User: The target is a TF-B3 domain-containing protein from Populus.

Target sequence: MATVLIRKPLTFTDINYCLSYPARTLCEFPMVEGQTAIWFQARDLTGKVWNFELSIRPCGYPKPVIRGDWLNYVREKGLTVRDVIVLTREQDIQNGETYHVKVEPDLELTL

Starting minibinder: QSLAERRAQLIILEVRSNPDISEDELEDMAYEVALEMVRNGVRLADVARALARDRDPRYRRKIIRVMNLLARYARELEEHRRNQ

This is the structural model for those sequences.
């Protein structure tokens, strides 16, 4: 069973700084009190594994963002503003919880 | 030129190209520049100078807002770093 954690068009901030994580799915990550970051591995469609960090700002508003390999992923995949990023979590009997990242193709651009 | 300075200049480009940019987006960009600045020991004055390069009065209020956010976040992040 797959849970969609993120499905959104990328903004300028997302591709140049860090990926904004939607607050509505933050509960899908088990954050203990005082913990400001959780690392997880996401696999892309080529099978490459990316080490993402979900972090909450240590000061100011507690806004969740994805860091770690995120900008490396953006550069390698050539992502731009308005590309739609999809992050999912799957429950696999053999592998347990696994995370998957992809860019939904624009039909006009994938030809 | 440092990464923090280049990222500050990117804020100018986004402010010019997106007249509907939200306060939340300005806060996000300022915070990330401040984080980069504190982590790499880049002086606030150098980053502020990079932001001040745009003298167009149409964007002045937003750029000043970004400068104020940058200074606040840099101070807070430096205090956090010192306190572990």
């Amino acid at each position: 069973m797959a849970t969609v954690l993120i499905r959104k068009p990328l903004t300028f901030t997302d591709i140049n700084y860090c990926l904004s994580y939607p607050a509505r799915t933050l509960c899908e990550f088990p954050m203990v009190e005082g913990q400001t970051a959780i690392w997880f591995q996401a696999r892309d469609l080529t099978g490459k594994v990316w080490n993402f960090e979900l972090s909450i700002r240590p000061c100011g508003y507690p806004k969740p963002v994805i860091r770690g390999d995120w900008l490396n992923y953006v550069r390698e995949k050539g992502l731009t503003v308005r590309d739609v990023i999809v992050l999912t979590r799957e429950q696999d009997i053999q592998n347990g919880e696994t995370y998957h990242v992809k860019v939904e193709p624009d039909l006009e651009l994938t030809l | 030129q440092s990464l923090a300075e280049r990222r500050a200049q990117l804020i100018i480009l986004e402010v010019r190209s997106n007249p509907d940019i939200s306060e939340d987006e300005l806060e996000d960009m300022a915070y990330e520049v401040a984080l980069e600045m504190v982590r790499n020991g880049v002086r606030l004055a150098d980053v502020a100078r990079a932001l001040a390069r745009d003298r167009d009065p149409r964007y002045r209020r937003k750029i000043i807002r970004v400068m104020n956010l940058l200074a606040r976040y840099a101070r807070e992040l430096e205090e956090h770093r010192r306190n572990q």

Model: All structures and outcomes here come from computational prediction, not from laboratory measurement.

User: The first round is Glu32Asp + Glu76Asp. Binder Glu32 rests against target Tyr17 and Cys18 and forms a salt bridge with Arg67, while binder Glu76 grazes target Cys59 and Gly60. What happens?

Model: The pair is expected to reduce affinity, so the starting design remains the baseline. No reliable binding pose emerges. Aspartate keeps the charge but is one carbon shorter, so it may reach target Arg67 less easily.

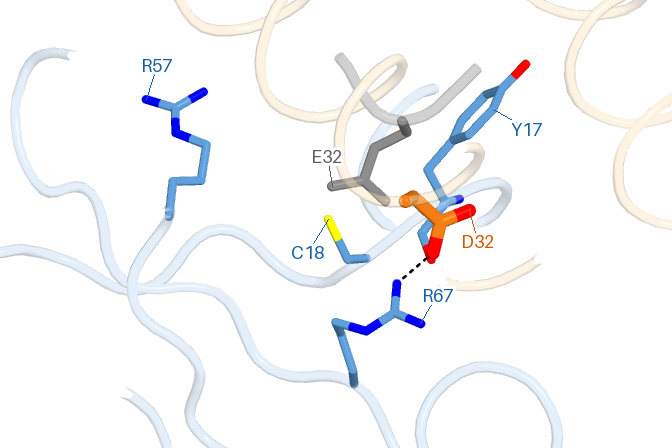
Glu32Asp, with the old side chain in gray, the new one in orange, and target Tyr17, Cys18, Arg57 and Arg67 in blue. Only one of the repeated predictions is pictured each time, with dashes for its possible hydrogen bonds; the text counts only contacts that most of the models share.

User: What about Glu27Phe + Glu32Lys? Binder Glu27 has no consistent target partner, whereas Glu32 pairs with target Arg67.

Model: Predicted affinity falls, and the variant's placement is uncertain. Lysine would put a positive charge beside target Arg67, plausibly turning attraction into repulsion, though the phenylalanine could also contribute.

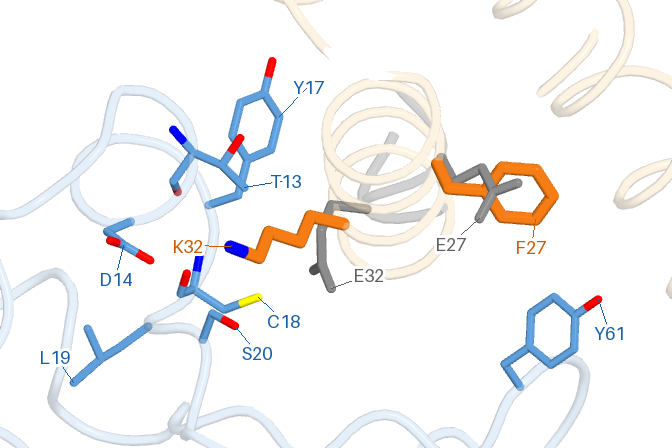
Glu27Phe + Glu32Lys laid onto the baseline pose, with target residues including Tyr17, Cys18, Ser20 and Tyr61.

User: Binder Ser17, in helix 1, makes no lasting contact with the target. How does Ser17Thr fare?

Model: It is predicted to be neutral, and the baseline stays. The pose is unresolved, but an extra methyl group on a residue with no regular partner may simply matter little.

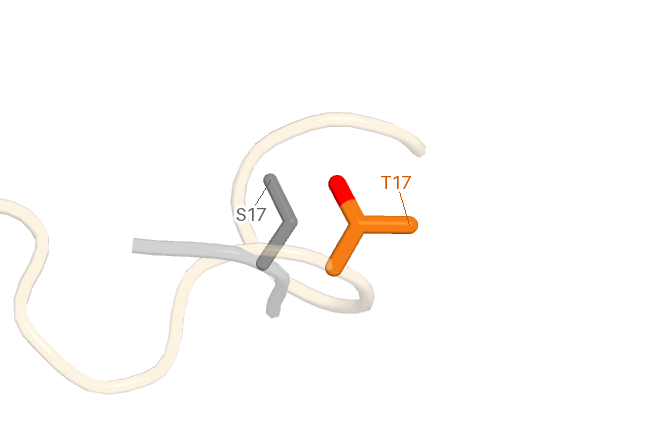
Ser17Thr, with no target residue near enough to be drawn.

User: In helix 2, binder Met29 lies against target Phe12 and Tyr17, and binder Leu35 brushes target Arg67. What does Met29Lys + Leu35Met do?

Model: This variant is expected to be a weaker binder. Its contacts cannot be assigned with confidence. A likely cost is placing charged lysine where methionine covers aromatic rings, although the two swaps are not separated.

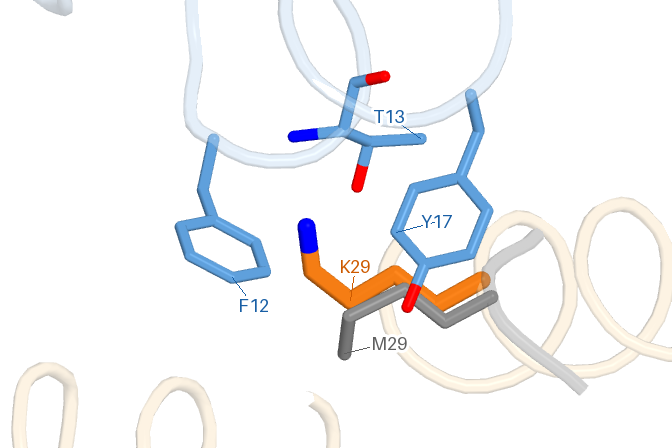
Met29Lys superimposed on the baseline pose, beside target Phe12, Thr13 and Tyr17.

User: And Leu10Phe + Glu76Arg? Binder Leu10 touches target Phe12 and Asn16, and binder Glu76 sits at the fringe near target Cys59.

Model: Together they are predicted to be deleterious. There is no dependable pose to inspect. A rigid ring may fit poorly in leucine's space, or the charge reversal at binder position 76 may be responsible.

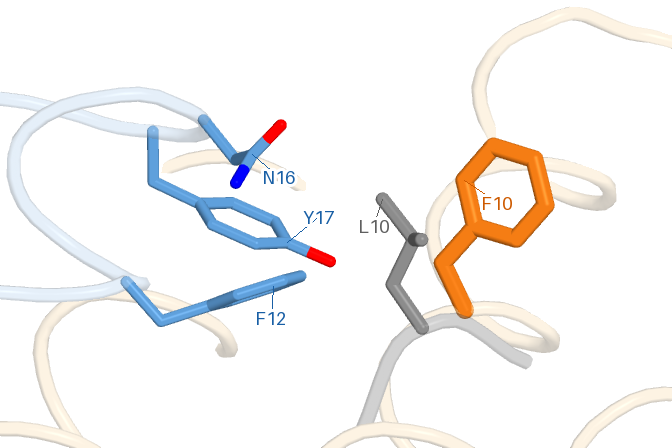
Leu10Phe near target Phe12, Asn16 and Tyr17.

User: Leu10Lys changes only that leucine beside target Phe12 and Asn16. What is the result?

Model: The swap is expected to hurt, leaving the starting design as the baseline. Although the binding geometry is unclear, the effect belongs to this position alone. With the previous round, it suggests that target Phe12 prefers a nonpolar neighbor of leucine's size and shape.

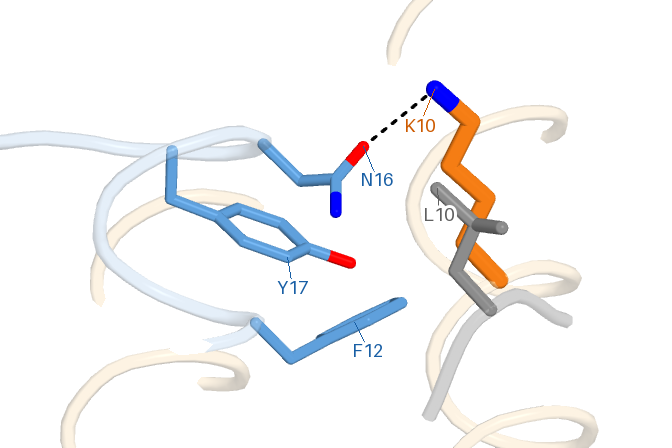
Leu10Lys alongside target Phe12, Asn16 and Tyr17.

User: How about Met29Leu, at the binder methionine that meets target Phe12 and Tyr17?

Model: Predicted affinity rises sharply, and this becomes the baseline. Leu29 stays against target Phe12, and a backbone hydrogen bond links it to target Thr13. Binder Glu25 gains contact with target Thr11, and binder Asp28 with target Thr13. Binder Arg7 trades its earlier hold on target Asn16 and Tyr17 for a different hydrogen bond to Tyr17. Leucine is branched and less flexible than methionine, which may settle helix 2 more snugly against the target.

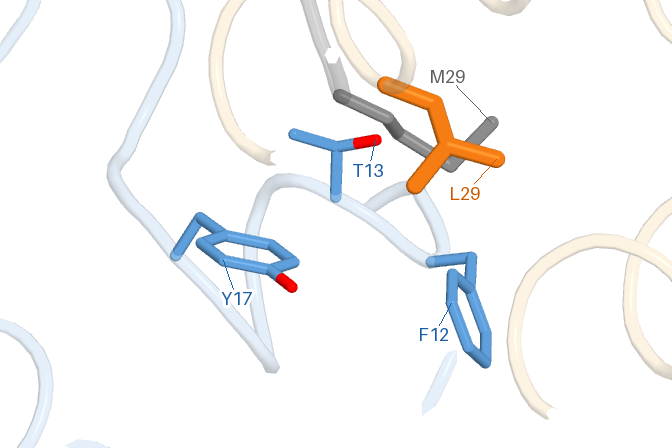
Met29Leu with target Phe12, Thr13 and Tyr17.

User: Next comes Leu10Ile + Glu25Gln + Tyr31Phe + Leu35Lys. In order, the old residues touch target Phe12, Thr11, Arg57 and, faintly, Arg67. How does it compare?

Model: It is expected to be a much weaker binder than the baseline, and no trustworthy pose is found. Lysine might repel target Arg67, isoleucine changes the shape offered to target Phe12, and phenylalanine removes a hydroxyl. No single swap can be blamed.

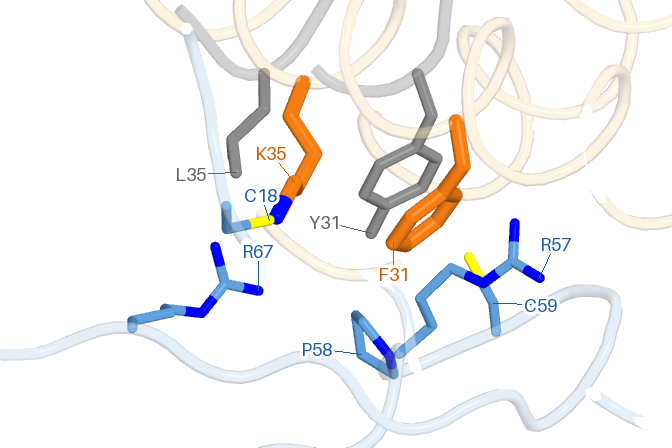
Tyr31Phe + Leu35Lys among target Cys18, Arg57, Pro58, Cys59 and Arg67.

User: Consider Asp28Glu + Glu32Met + Glu36Asp + Glu76Asp. Binder Asp28 forms salt bridges with target Arg57 and Lys63, and binder Glu32 with target Arg57 and Arg67. Binder Glu36 hydrogen-bonds to target Tyr17, and binder Glu76 touches target Cys59. What follows?

Model: The set is predicted to be strongly deleterious. The new contacts are uncertain, but methionine cannot form salt bridges, and the other swaps alter how far each acid reaches. This basic patch probably needs negative charges at particular distances.

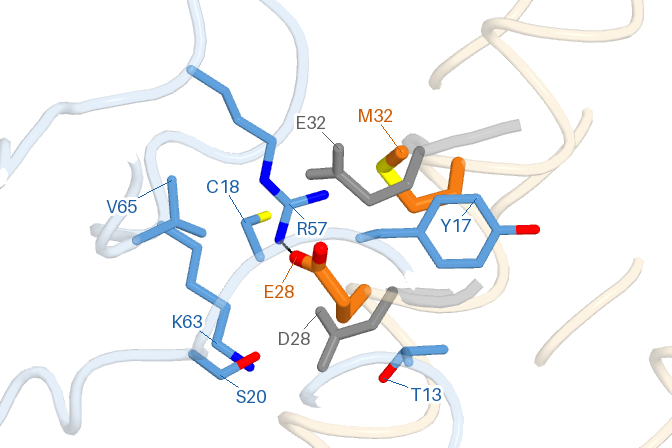
Asp28Glu + Glu32Met with target residues including Tyr17, Cys18, Arg57 and Lys63.

User: What of Glu14Asp + Glu25Ala + Glu32Lys + Glu76Asp? These binder glutamates contact, respectively, target Phe12, Thr11, the patch around Arg57 and Arg67, and Cys59.

Model: Predicted affinity falls steeply, with no well-defined arrangement of the complex. Lysine facing the target's arginines is again a reasonable suspect, though the accompanying swaps all shorten side chains and could cost contact too.

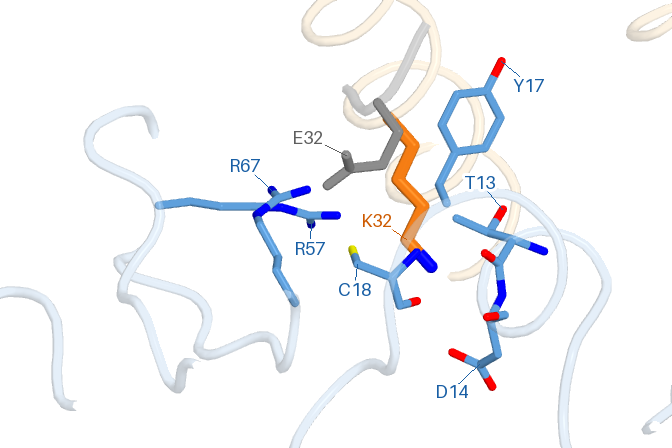
Glu32Lys overlaid on the baseline pose, near target Tyr17, Cys18, Arg57 and Arg67.

User: Binder Val33, in helix 2, leans on target Tyr17. What does Val33Thr do?

Model: It is expected to reduce affinity greatly. Thr33 gains a hydrogen bond to target Tyr17, but binder Arg7 loses its own. Binder Glu25 leaves target Thr11, the backbone bond between binder Leu29 and target Thr13 disappears, and binder Arg39 approaches the like-charged target Arg67. Threonine resembles valine in shape, so its polarity is the likely disturbance. A new hydrogen bond need not repay the contacts lost around it.

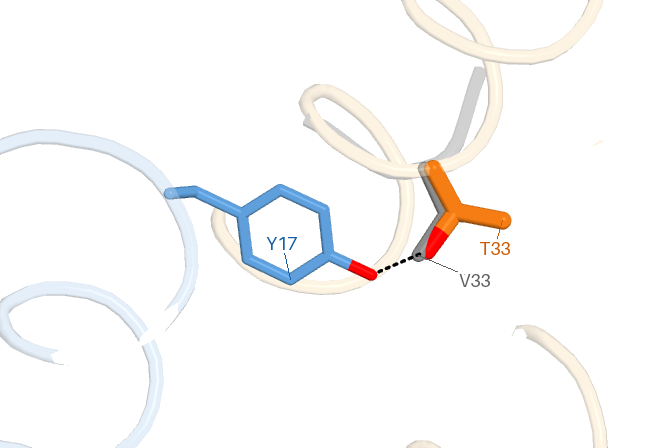
Val33Thr next to target Tyr17.

User: Then there is Glu14Asn + Glu32Leu + Leu35Tyr + His80Phe. The old residues meet, in turn, target Phe12, the Arg57 and Arg67 patch, the edge of Arg67, and Pro58. How does this round go?

Model: These swaps are expected to hurt badly, so the Met29Leu design remains the baseline. The binder cannot be placed reliably. Leucine at position 32 offers the target's arginines no countercharge, which may explain part of the loss.

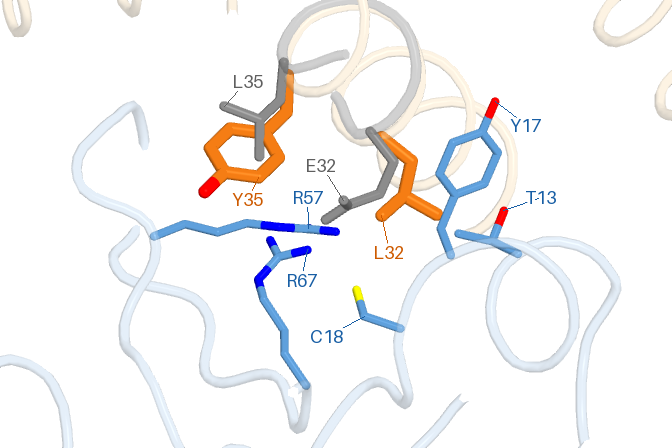
Glu32Leu + Leu35Tyr mapped onto the baseline pose, with target Thr13, Tyr17, Cys18, Arg57 and Arg67.

User: Binder Glu14 lies against target Phe12, and binder Glu25 against target Thr11. What happens with Glu14Gly + Glu25Gln?

Model: The pair is expected to enhance affinity, and both swaps join the baseline. Gly14 only skims target Phe12, while Gln25 keeps the Thr11 contact. Binder Leu10, Leu13 and His80 gain contacts with target Tyr17, Phe12 and Cys59, respectively, and binder Glu32 loses target Thr13. Removing a charged side chain beside Phe12 may let helix 1 bring its leucines closer, though neither swap is tested alone.

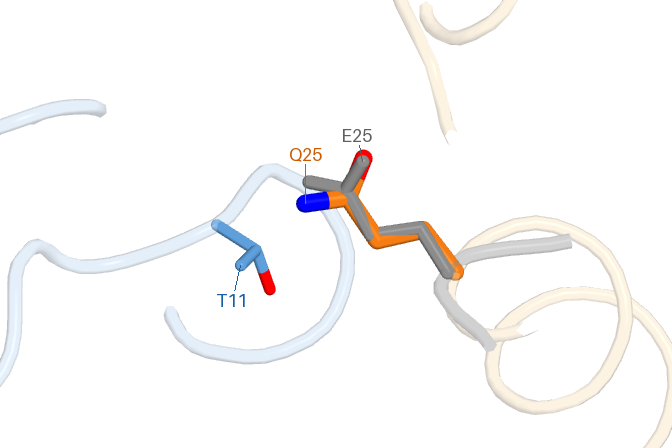
Glu25Gln beside target Thr11.

User: Binder Arg7 hydrogen-bonds to target Tyr17. What is predicted for Arg7Gly?

Model: A large fall in predicted affinity, so arginine stays. Gly7 has no stable partner, and binder Leu10 loses target Phe12 and Tyr17. Helix 2 rearranges its contacts, with Asp28 leaving target Thr13 and bonding to target Ser20. Arginine seems to anchor helix 1 against the aromatic patch, and glycine may also loosen the helix itself.

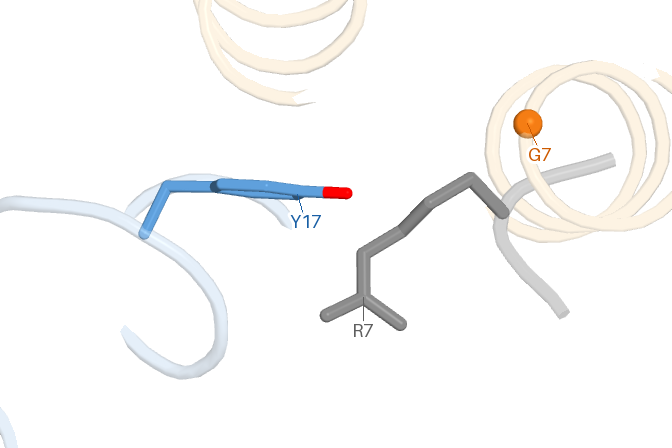
Arg7Gly near target Tyr17.

User: How about Ser17Thr + Leu29Met + Leu77Ile + His80Tyr? Binder Ser17 now grazes target Phe12, and binder Leu29 meets target Phe12, Tyr17 and Thr13. In helix 4, Leu77 touches target Cys59, and His80 touches target Pro58 and Cys59.

Model: The combination is predicted to be beneficial and becomes the baseline. Met29 nestles against target Phe12, Thr13 and Tyr17, and binder Arg7 returns to its original contacts with target Asn16 and Tyr17. Thr17 and Ile77 of the binder have no steady partners, and Tyr80 just reaches target Thr36. Binder Gln25 loses target Thr11, and binder Asp28 loses target Thr13.

The contacts do not clearly explain the gain. Since leucine is strongly favored at position 29 earlier, either methionine suits the altered surroundings or the other swaps outweigh its cost.

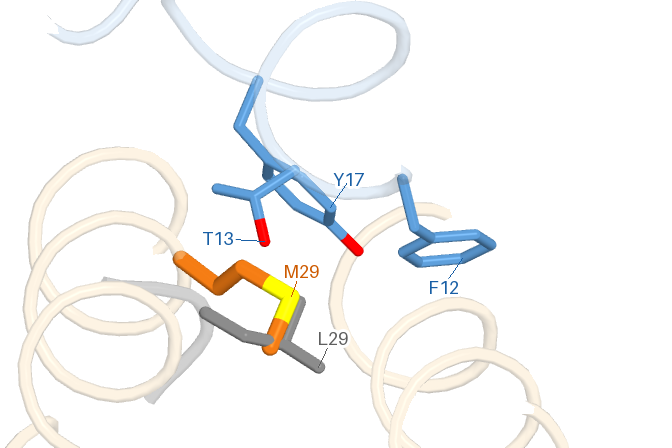
Leu29Met among target Phe12, Thr13 and Tyr17.

User: What does Gln25Met + Asp28Glu + Glu32Trp + Tyr73Lys do? Binder Gln25 and Tyr73 hydrogen-bond to target Thr13 and Arg57, respectively. Binder Asp28 pairs with target Arg57 and Lys63, and binder Glu32 with target Arg67.

Model: This variant is expected to be a far weaker binder and is not kept. Its pose is indeterminate. Bulky tryptophan replaces an acid, and lysine adds positive charge near target Arg57, so a poorer match to the basic patch is plausible.

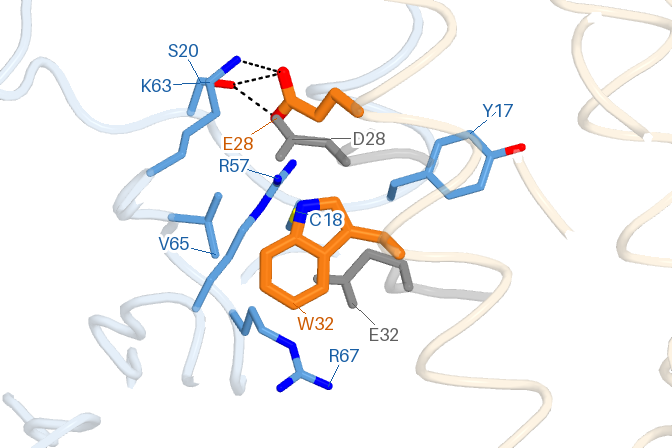
Asp28Glu + Glu32Trp with target residues including Tyr17, Arg57, Lys63 and Arg67.

User: Which design comes out best overall?

Model: The best is this sequence: QSLAERRAQLIILGVRTNPDISEDQLEDMAYEVALEMVRNGVRLADVARALARDRDPRYRRKIIRVMNLLARYAREIEEYRRNQ

It carries Glu14Gly + Ser17Thr + Glu25Gln + Leu77Ile + His80Tyr, with position 29 back to methionine. Its interface is confidently modelled, and it is expected to be a much stronger binder than the start.

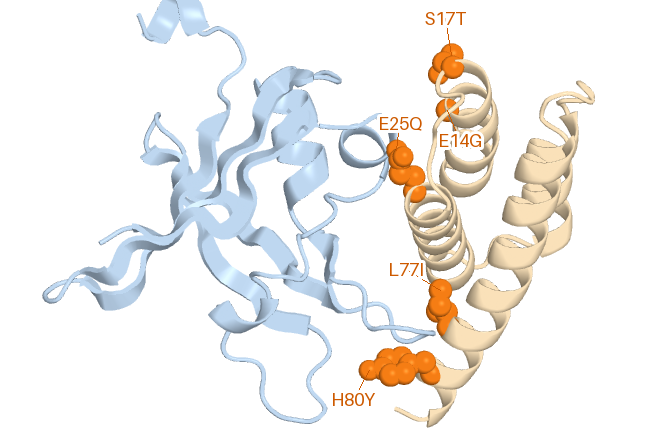
The whole final complex, with the target in pale blue, the binder in pale orange, and side chains that differ from the start as orange spheres.

User: So what does this target want from a binder?

Model: The predictions favor nonpolar cover for target Phe12 and Tyr17, supplied by binder Leu10, Ile11, Leu13 and, depending on its surroundings, leucine or methionine at 29. Single swaps support keeping binder Leu10, Val33 and Arg7, the last of which hydrogen-bonds to target Asn16 and Tyr17. Glycine at binder position 14 and glutamine at 25 are favored as a pair.

They also favor acids facing target Arg57, Lys63 and Arg67. Binder Asp28 and Glu32 fill that role in every baseline, joined in the final design by Asp24 and Glu27, while binder Tyr31 and Tyr73 also engage target Arg57. Every variant replacing Asp28 or Glu32 has lower predicted affinity, though each includes other swaps.

The predictions argue against removing, resizing or reversing those two acids, stripping away binder Arg7, or putting charged or polar side chains in place of the nonpolar ones that meet the target's aromatic rings.